Designing a nanobody against a Lachnospiraceae leucine-rich repeat protein

A binder at this site must deal with hydrophobic side chains, long charged ones and the polar backbone of a strand, all close together. Covering the hydrophobic parts pays only if nearby polar groups keep their water or find new partners. The target is a leucine-rich repeat domain-containing protein from Lachnospiraceae, and the binder is a nanobody. All structures and outcomes here are computed, reflecting predicted interface quality without experimental support.

Target sequence: MSDQLNEIGDRAFFGCGSLDLLIIPDSVTKIGQDAFTGTNKQFIIQCSFGSYAEEYARKNKIKYQLV

Starting nanobody: EVQLQASGGGLVQAGGSLRLSCAASGRTYSIYRMAWFRQAPGKEREFVTAIDWSDGDTSYTDSVKGRFTISRDNAKNTVYLEMNSLKPEDTAVYYCATSNVYDADTSEPSLSYAYWGQGTQVTVSS

Predicted complex (target, then binder):
Amino acid sequence: MSDQLNEIGDRAFFGCGSLDLLIIPDSVTKIGQDAFTGTNKQFIIQCSFGSYAEEYARKNKIKYQLV
Amino acid sequence: EVQLQASGGGLVQAGGSLRLSCAASGRTYSIYRMAWFRQAPGKEREFVTAIDWSDGDTSYTDSVKGRFTISRDNAKNTVYLEMNSLKPEDTAVYYCATSNVYDADTSEPSLSYAYWGQGTQVTVSS
Repeated sequence: MSDQLNEIGDRAFFGCGSLDLLIIPDSVTKIGQDAFTGTNKQFIIQCSFGSYAEEYARKNKIKYQLV
Repeated sequence: EVQLQASGGGLVQAGGSLRLSCAASGRTYSIYRMAWFRQAPGKEREFVTAIDWSDGDTSYTDSVKGRFTISRDNAKNTVYLEMNSLKPEDTAVYYCATSNVYDADTSEPSLSYAYWGQGTQVTVSS
């Protein structure tokens, strides 16, 4: 992946039932519609305190860890 | 990592009370829930109670509801367990644990308690 990733597109990880963990960098400021719909129950986003990804995960009730 | 220090155990007569403490140190900014578990001799470790760090939501196993109360002091990174009306079946080593995973479902025990304290012995005599 480019170290300049700025967004995660619509349905980017849709239906990825084998995805357990994704590190989302601070550079990401937009996550598209249904990006994580259909991921498994244990899926966790790793992100930084105060990042867009943290706010997104909280609003969308996705499990996350601060790294 | 997070280090946990549990204390306050002891020997008490049935019907008595104890207060346990669990103090957290280290990377405490990542704590989302703190919980108490217990393990009686010859039994598996079981969930007792938990408190969510941000909003204070609590959950209790049925056998302790109405007798045990969990509380927190965020400034001291400490949780407390007030145990009242103690019964011999409450005899166990009590462990505190933290979850470093945010999970919106606070009514269900998290599968990822990453950090565990040493435990403190509670013995309730009849």

Numbering runs sequentially along each chain, without an antibody scheme. Initially, the binder's Tyr32 in CDR1 lies against target Tyr64 and Leu66. In CDR3, Val101 meets target Ile44 and Gln65, Tyr102 rests on target Arg58 and Tyr64, Asp103 forms a salt bridge with target Lys63, and Ala104 touches target Lys61. Each candidate is made from, and compared with, the best design so far, called the incumbent.

1. With leucine in place of Tyr32 and serine in place of Asp57, the nanobody is predicted to bind more tightly. Leu32 keeps the contacts with target Tyr64 and Leu66, while Ser57 in CDR2, like the aspartate, has no lasting partner. Binder Asn100 gains hydrogen bonds to the backbone of target Leu66, and binder Tyr102 reaches target Lys61. The smaller leucine may let CDR3 settle closer, though neither change is tested alone. Both are carried forward.

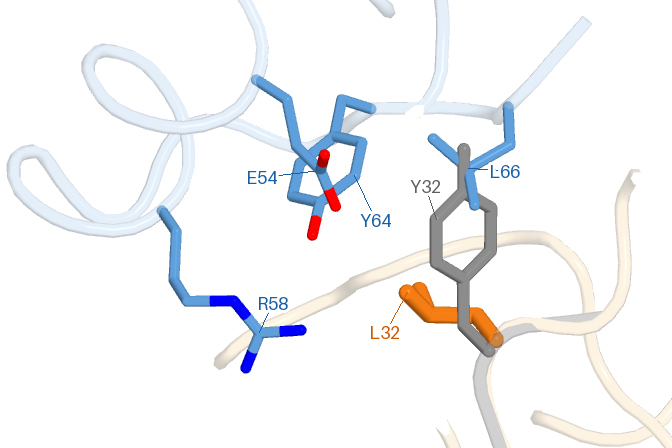
Leucine (orange) in place of Tyr32 (gray), with the old binder laid onto the new pose and target Glu54, Arg58, Tyr64 and Leu66 in blue. Here and below, any dashes link polar atoms that lie close in one sampled model; a bond that most other predictions lack is treated as absent in the text.

2. Phenylalanine in place of Tyr29 and leucine in place of Asp103 make binding far less likely, by the model. No reliable complex emerges. Binder Tyr29 has no steady contact in the incumbent, so removing the charge that pairs with target Lys63 is the likelier cause.

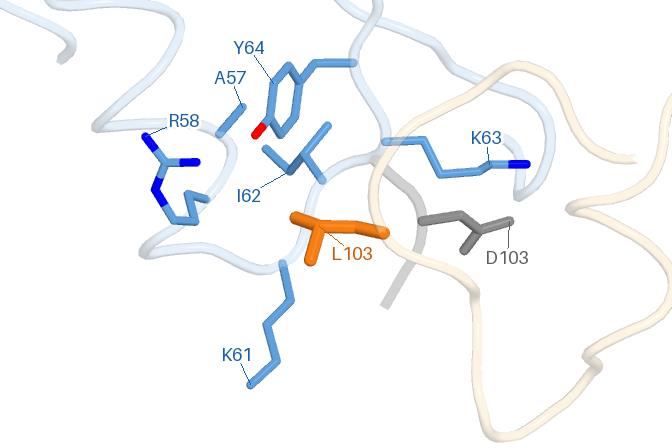
Leucine in place of Asp103, near target Lys61, Lys63 and Tyr64.

3. Isoleucine in place of Ser54 is computed to be favorable. The CDR2 serine only grazes target Arg58, whereas isoleucine lies against this helix residue. Arginine has a hydrocarbon stem beneath its charged tip, which plausibly suits a nonpolar neighbor. This candidate becomes the incumbent.

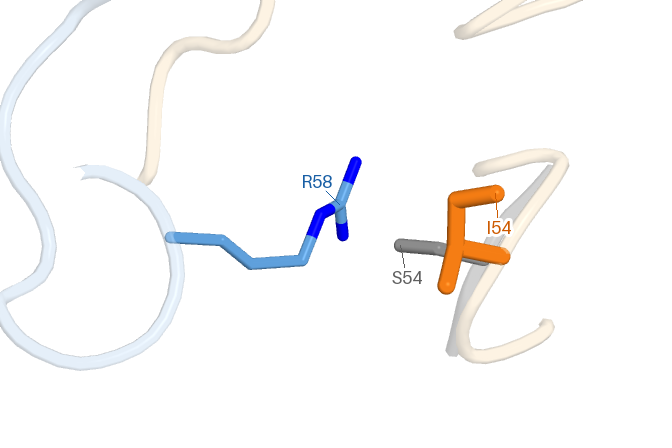
Isoleucine in place of Ser54 beside target Arg58, with the old binder laid onto the new pose.

4. Tryptophan in place of both Asp52 and Asn100 is computed to be strongly unfavorable. The model cannot place this binder with confidence. In the incumbent, Asp52 forms a salt bridge with target Arg58, and Asn100 hydrogen bonds to target Leu66. Lost polar partners, added bulk or both could be responsible.

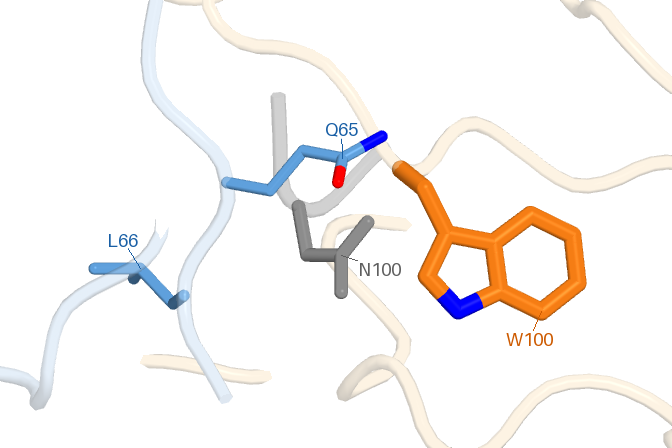
Tryptophan in place of Asn100, near target Gln65 and Leu66.

5. The candidate with tyrosine in place of both Asp55 and Ala104 is much less likely to bind, by the model. The original residues skim target Arg58 and touch target Lys61, respectively. Two large rings may crowd that area, but there is no dependable structure to check.

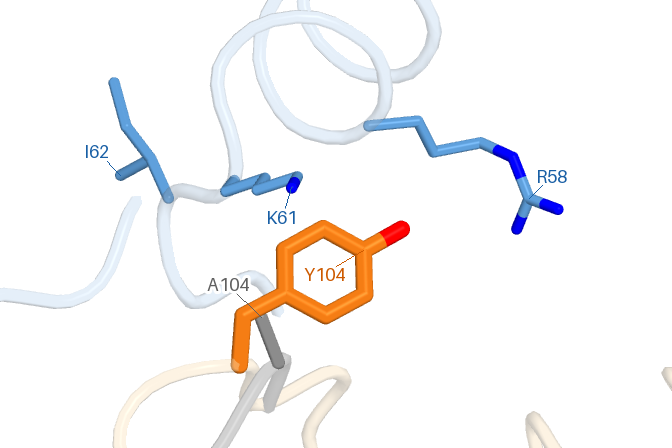
Tyrosine in place of Ala104, near target Arg58, Lys61 and Ile62.

6. With alanine in place of Leu32, predicted binding is far weaker. The methyl group no longer holds target Tyr64 and Leu66. Elsewhere the binder loses Tyr29's contact with target Phe49, Asp52's salt bridge and Asn100's backbone pairing, despite some new CDR3 contacts. This single change suggests that leucine helps seat all three loops.

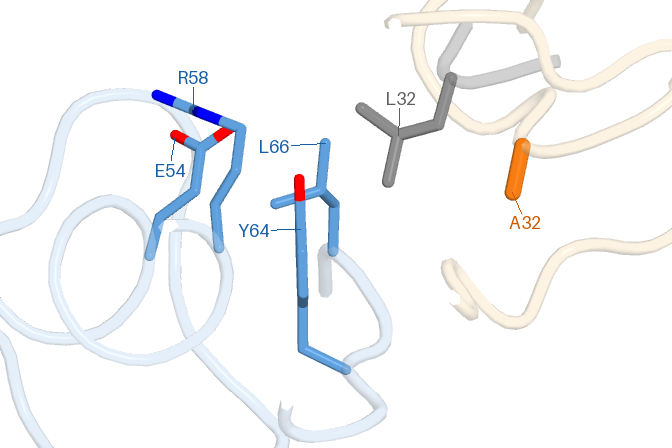
Alanine in place of Leu32, near target Tyr64 and Leu66.

7. Serine in place of Tyr29 and glutamate in place of Asp55 leave predicted binding about the same. Serine gives up most of the contact with target Phe49, while the longer glutamate reaches target Arg58. The effects may cancel, or both may be small. The incumbent stays.

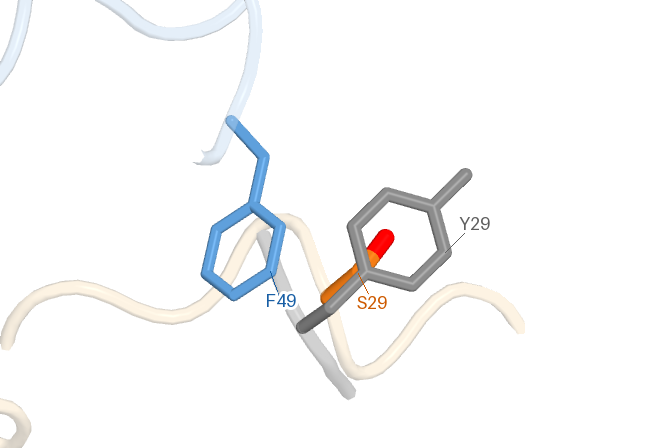
Serine in place of Tyr29, beside target Phe49.

8. Aspartate in place of Leu32, together with serine in place of Asp103, is computed to be highly unfavorable. No convincing binding arrangement is found. Both changes look costly: one brings a carboxylate to the largely nonpolar target Tyr64 and Leu66, and the other takes a carboxylate away from target Lys63.

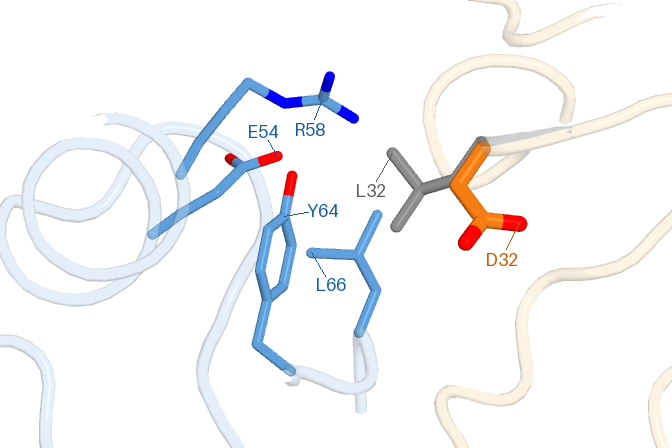
Aspartate in place of Leu32 near target Tyr64 and Leu66, with the variant laid onto the earlier design's pose.

9. Given phenylalanine in place of Asp55 and tryptophan in place of Ala104, the nanobody is predicted to bind much more weakly. Both rings contact target Arg58, and tryptophan also covers target Lys61, Ile62 and Tyr64. However, binder Asp52 loses its salt bridge, and binder Tyr102 loses target Arg58 and Lys61. The newcomers seem to displace better interactions than they supply.

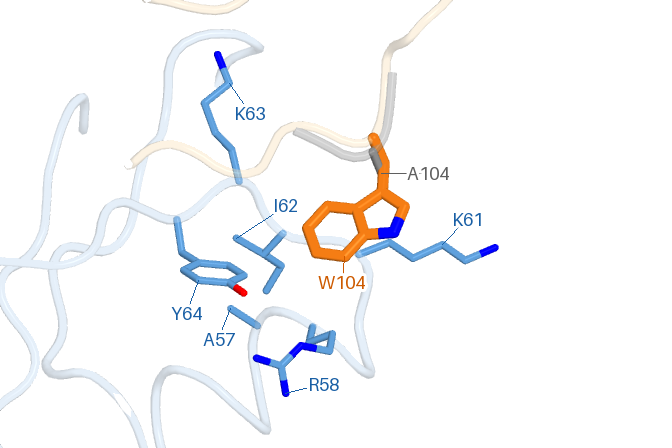
Tryptophan in place of Ala104, among target Arg58, Lys61, Ile62 and Tyr64.

10. Methionine in place of Ser30 and isoleucine in place of Val101 give tighter predicted binding. Where serine only brushes target Leu66, the long, flexible methionine lies against both Leu66 and Val67. Ile101 keeps valine's contact with target Gln65 but drops the one with target Lys63. Added hydrophobic coverage from CDR1 is a plausible explanation, although the changes are not separated. Both enter the incumbent.

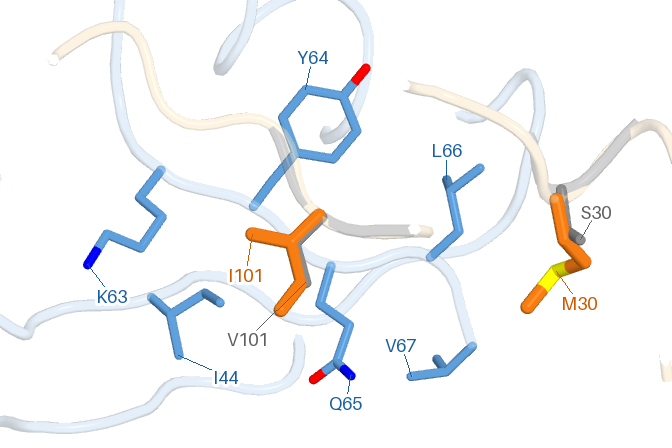
Isoleucine in place of Val101 and methionine in place of Ser30, along target Gln65, Leu66 and Val67.

11. Tyrosine in place of Asn100 and histidine in place of Asp103 make the candidate far less likely to bind, by the model. The hydrogen bonds to target Leu66 disappear, and histidine touches target Lys63 without a salt bridge. Binder Tyr29, Met30 and Tyr102 also lose contacts. New CDR2 interactions, including a salt bridge from Asp55 to target Arg58, apparently cannot compensate.

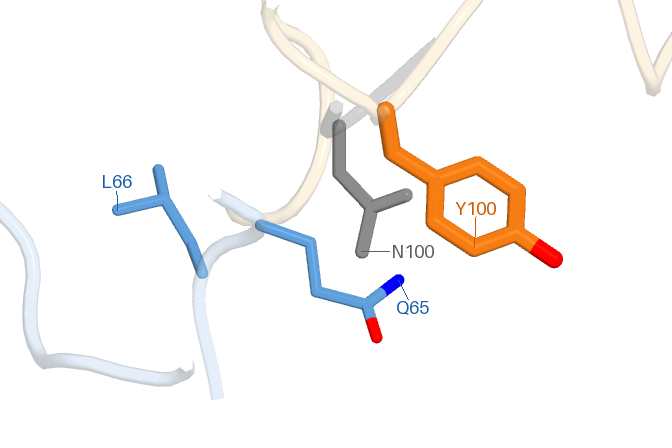
Tyrosine in place of Asn100, near target Gln65 and Leu66.

12. Valine in place of Leu32 and leucine in place of Ile54 are computed to be roughly neutral. Valine retains target Leu66 but not Tyr64, leucine still meets target Arg58, and binder Asp55 gains a salt bridge to that arginine. Similar aliphatic side chains seem acceptable, at least in this combination. Neither change is kept.

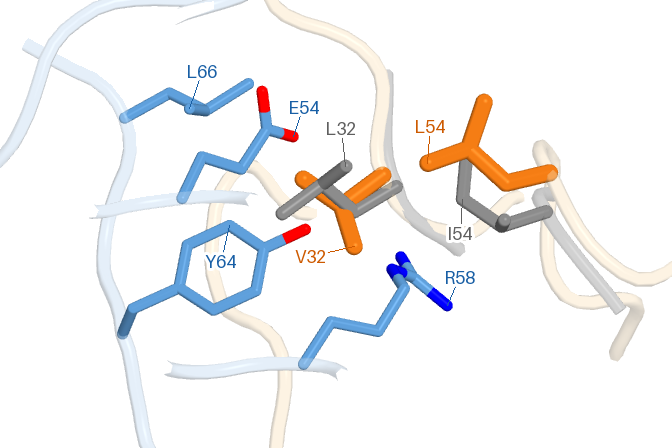
Valine in place of Leu32 and leucine in place of Ile54, near target Arg58, Tyr64 and Leu66.

13. With histidine in place of Tyr102 and glycine in place of Ala104, the binder is predicted to bind more weakly. The incumbent's tyrosine spans target Arg58, Lys61, Ile62 and Tyr64, from helix to strand. Histidine keeps only target Tyr64, including their backbone hydrogen bond, and glycine hardly reaches target Lys61. Reduced packing probably explains the decline.

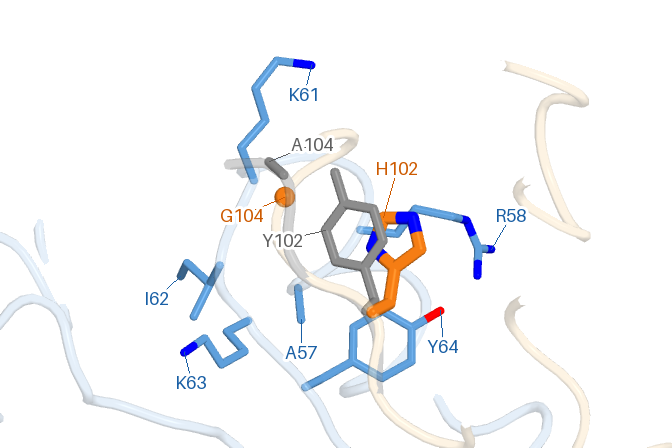
Histidine in place of Tyr102 and glycine in place of Ala104, near target Arg58, Lys61, Ile62 and Tyr64.

14. Tryptophan in place of Tyr29 and phenylalanine in place of Asn100 are computed to be unfavorable. Trp29 contacts target Leu66 and Val67 instead of Phe49, while binder Met30 loses target Leu66. Phe100 makes neither of asparagine's hydrogen bonds. Because even the bond between backbones goes, the ring may be holding CDR3 away from the strand.

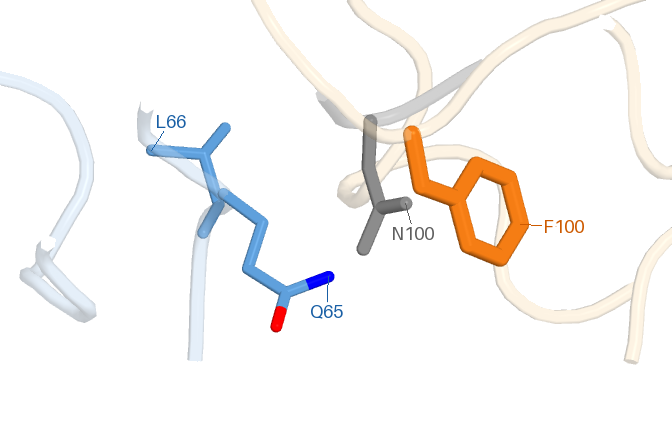
Phenylalanine in place of Asn100, near target Gln65 and Leu66.

15. Leucine in place of Tyr102 weakens predicted binding greatly. It preserves the backbone hydrogen bond and the contacts with target Arg58 and Tyr64, but misses target Lys61 and Ile62. Hydrophobicity alone seems insufficient here, and the reach and flat face of tyrosine probably matter.

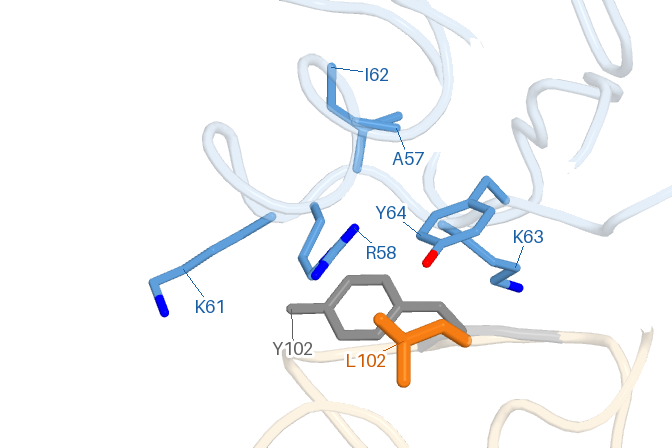
Leucine in place of Tyr102, near target Arg58, Lys61, Ile62 and Tyr64.

16. Glycine in place of Thr106 makes no appreciable difference to computed binding. Neither residue at this CDR3 position maintains contact with the target, so there is presumably little to gain or lose. Threonine stays.

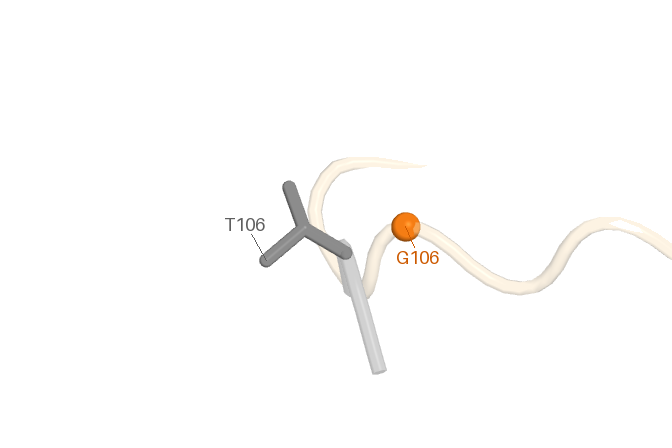
Glycine in place of Thr106, with no target residue close enough to draw.

17. The candidate with phenylalanine in place of Tyr102 and tyrosine in place of Asp103 is less likely to bind, by the model. Phenylalanine keeps most of the original ring's contacts, losing target Ile62. Tyr103 lies along target Lys63 but cannot pair with its charge. The missing hydroxyl and the missing salt bridge could each contribute.

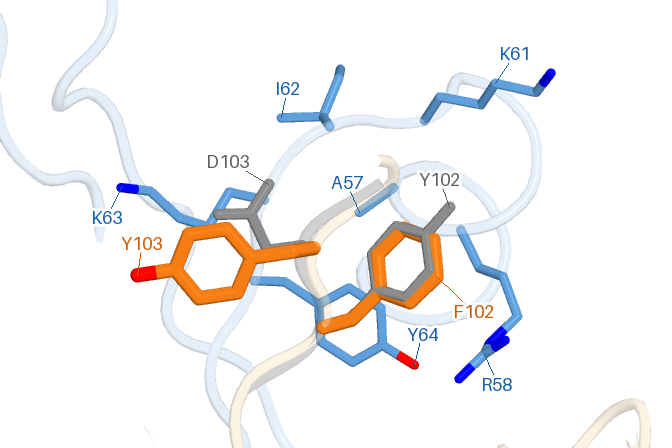
Phenylalanine in place of Tyr102 and tyrosine in place of Asp103, near target Arg58, Ile62, Lys63 and Tyr64.

18. Methionine in place of Ile101 and glutamine in place of Tyr102 are computed to be very unfavorable. Methionine adds target Ile44 and Lys63 to the Gln65 contact. Glutamine, though, holds only target Tyr64, and binder Ala104 parts from target Lys61. Losing the ring likely outweighs whatever methionine offers.

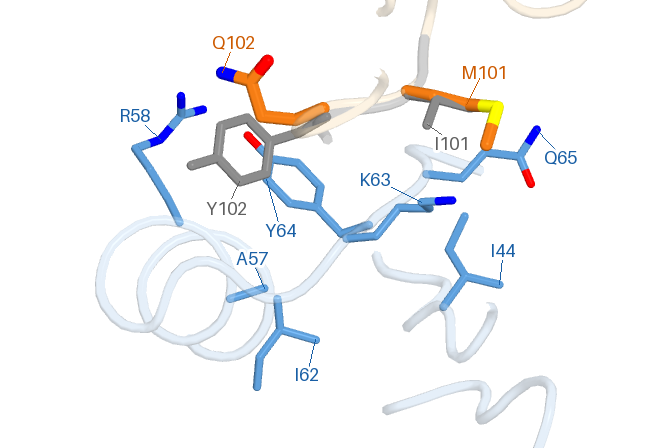
Glutamine in place of Tyr102 and methionine in place of Ile101, near target Ile44, Arg58, Tyr64 and Gln65.

19. With glycine in place of Tyr102, the nanobody is predicted to bind far more weakly. Only the backbone hydrogen bond to target Tyr64 survives at this position, and the binder's neighboring Asp103 loses its hold on target Lys63, salt bridge included. Tyrosine therefore appears to steady the loop as well as cover the target.

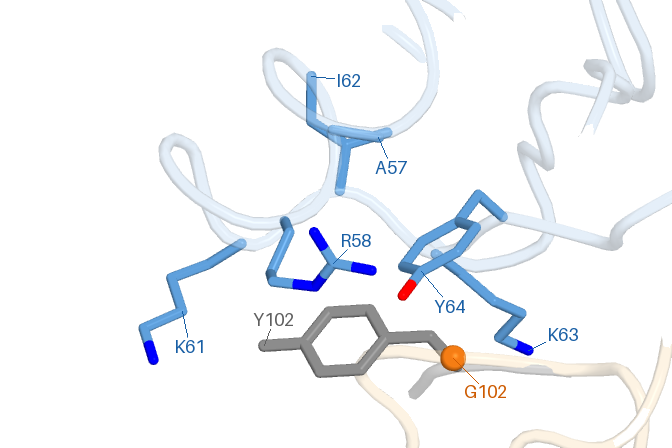
Glycine in place of Tyr102, near target Arg58, Lys61, Lys63 and Tyr64.

The best design overall is candidate 10, which differs from the start by Met30, Leu32, Ile54, Ser57 and Ile101. Its interface is modelled with confidence, and it is predicted to bind much more tightly than the starting nanobody.

Final sequence: EVQLQASGGGLVQAGGSLRLSCAASGRTYMILRMAWFRQAPGKEREFVTAIDWIDGSTSYTDSVKGRFTISRDNAKNTVYLEMNSLKPEDTAVYYCATSNIYDADTSEPSLSYAYWGQGTQVTVSS

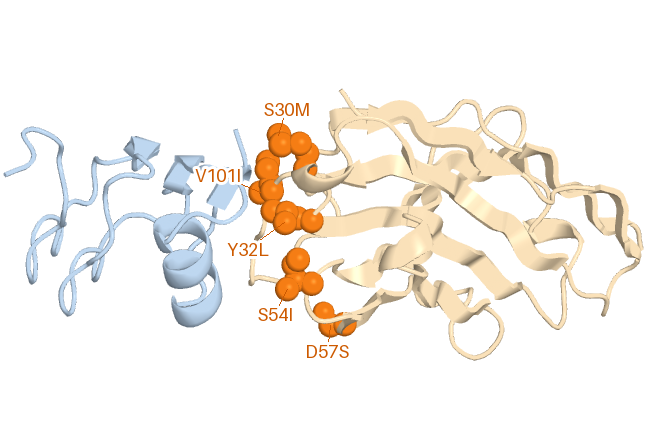
The whole final complex, with the target pale blue, the binder pale orange and the side chains that differ from the start as orange spheres.

The predictions favor a binder whose CDR3 pairs with the target backbone at Tyr64 and Leu66. Within that loop, they favor a compact hydrogen-bonding asparagine at 100, a tyrosine at 102 reaching from strand to helix, an aspartate at 103 facing target Lys63, and a small alanine at 104. The case for tyrosine is the firmest, since the other three are only altered alongside a second change.

Around this core, the model prefers moderately sized nonpolar side chains on the binder: leucine or possibly valine at 32 against target Leu66, isoleucine or possibly leucine at 54 against target Arg58, and the combination of Met30 and Ile101 along the end of the target chain. Binder Asp52 also seems worth keeping near target Arg58. The predictions argue against cutting binder position 32 back to alanine, shrinking Tyr102, removing the charge at 103, or putting large rings at 100 or 104, even when new contacts appear in exchange.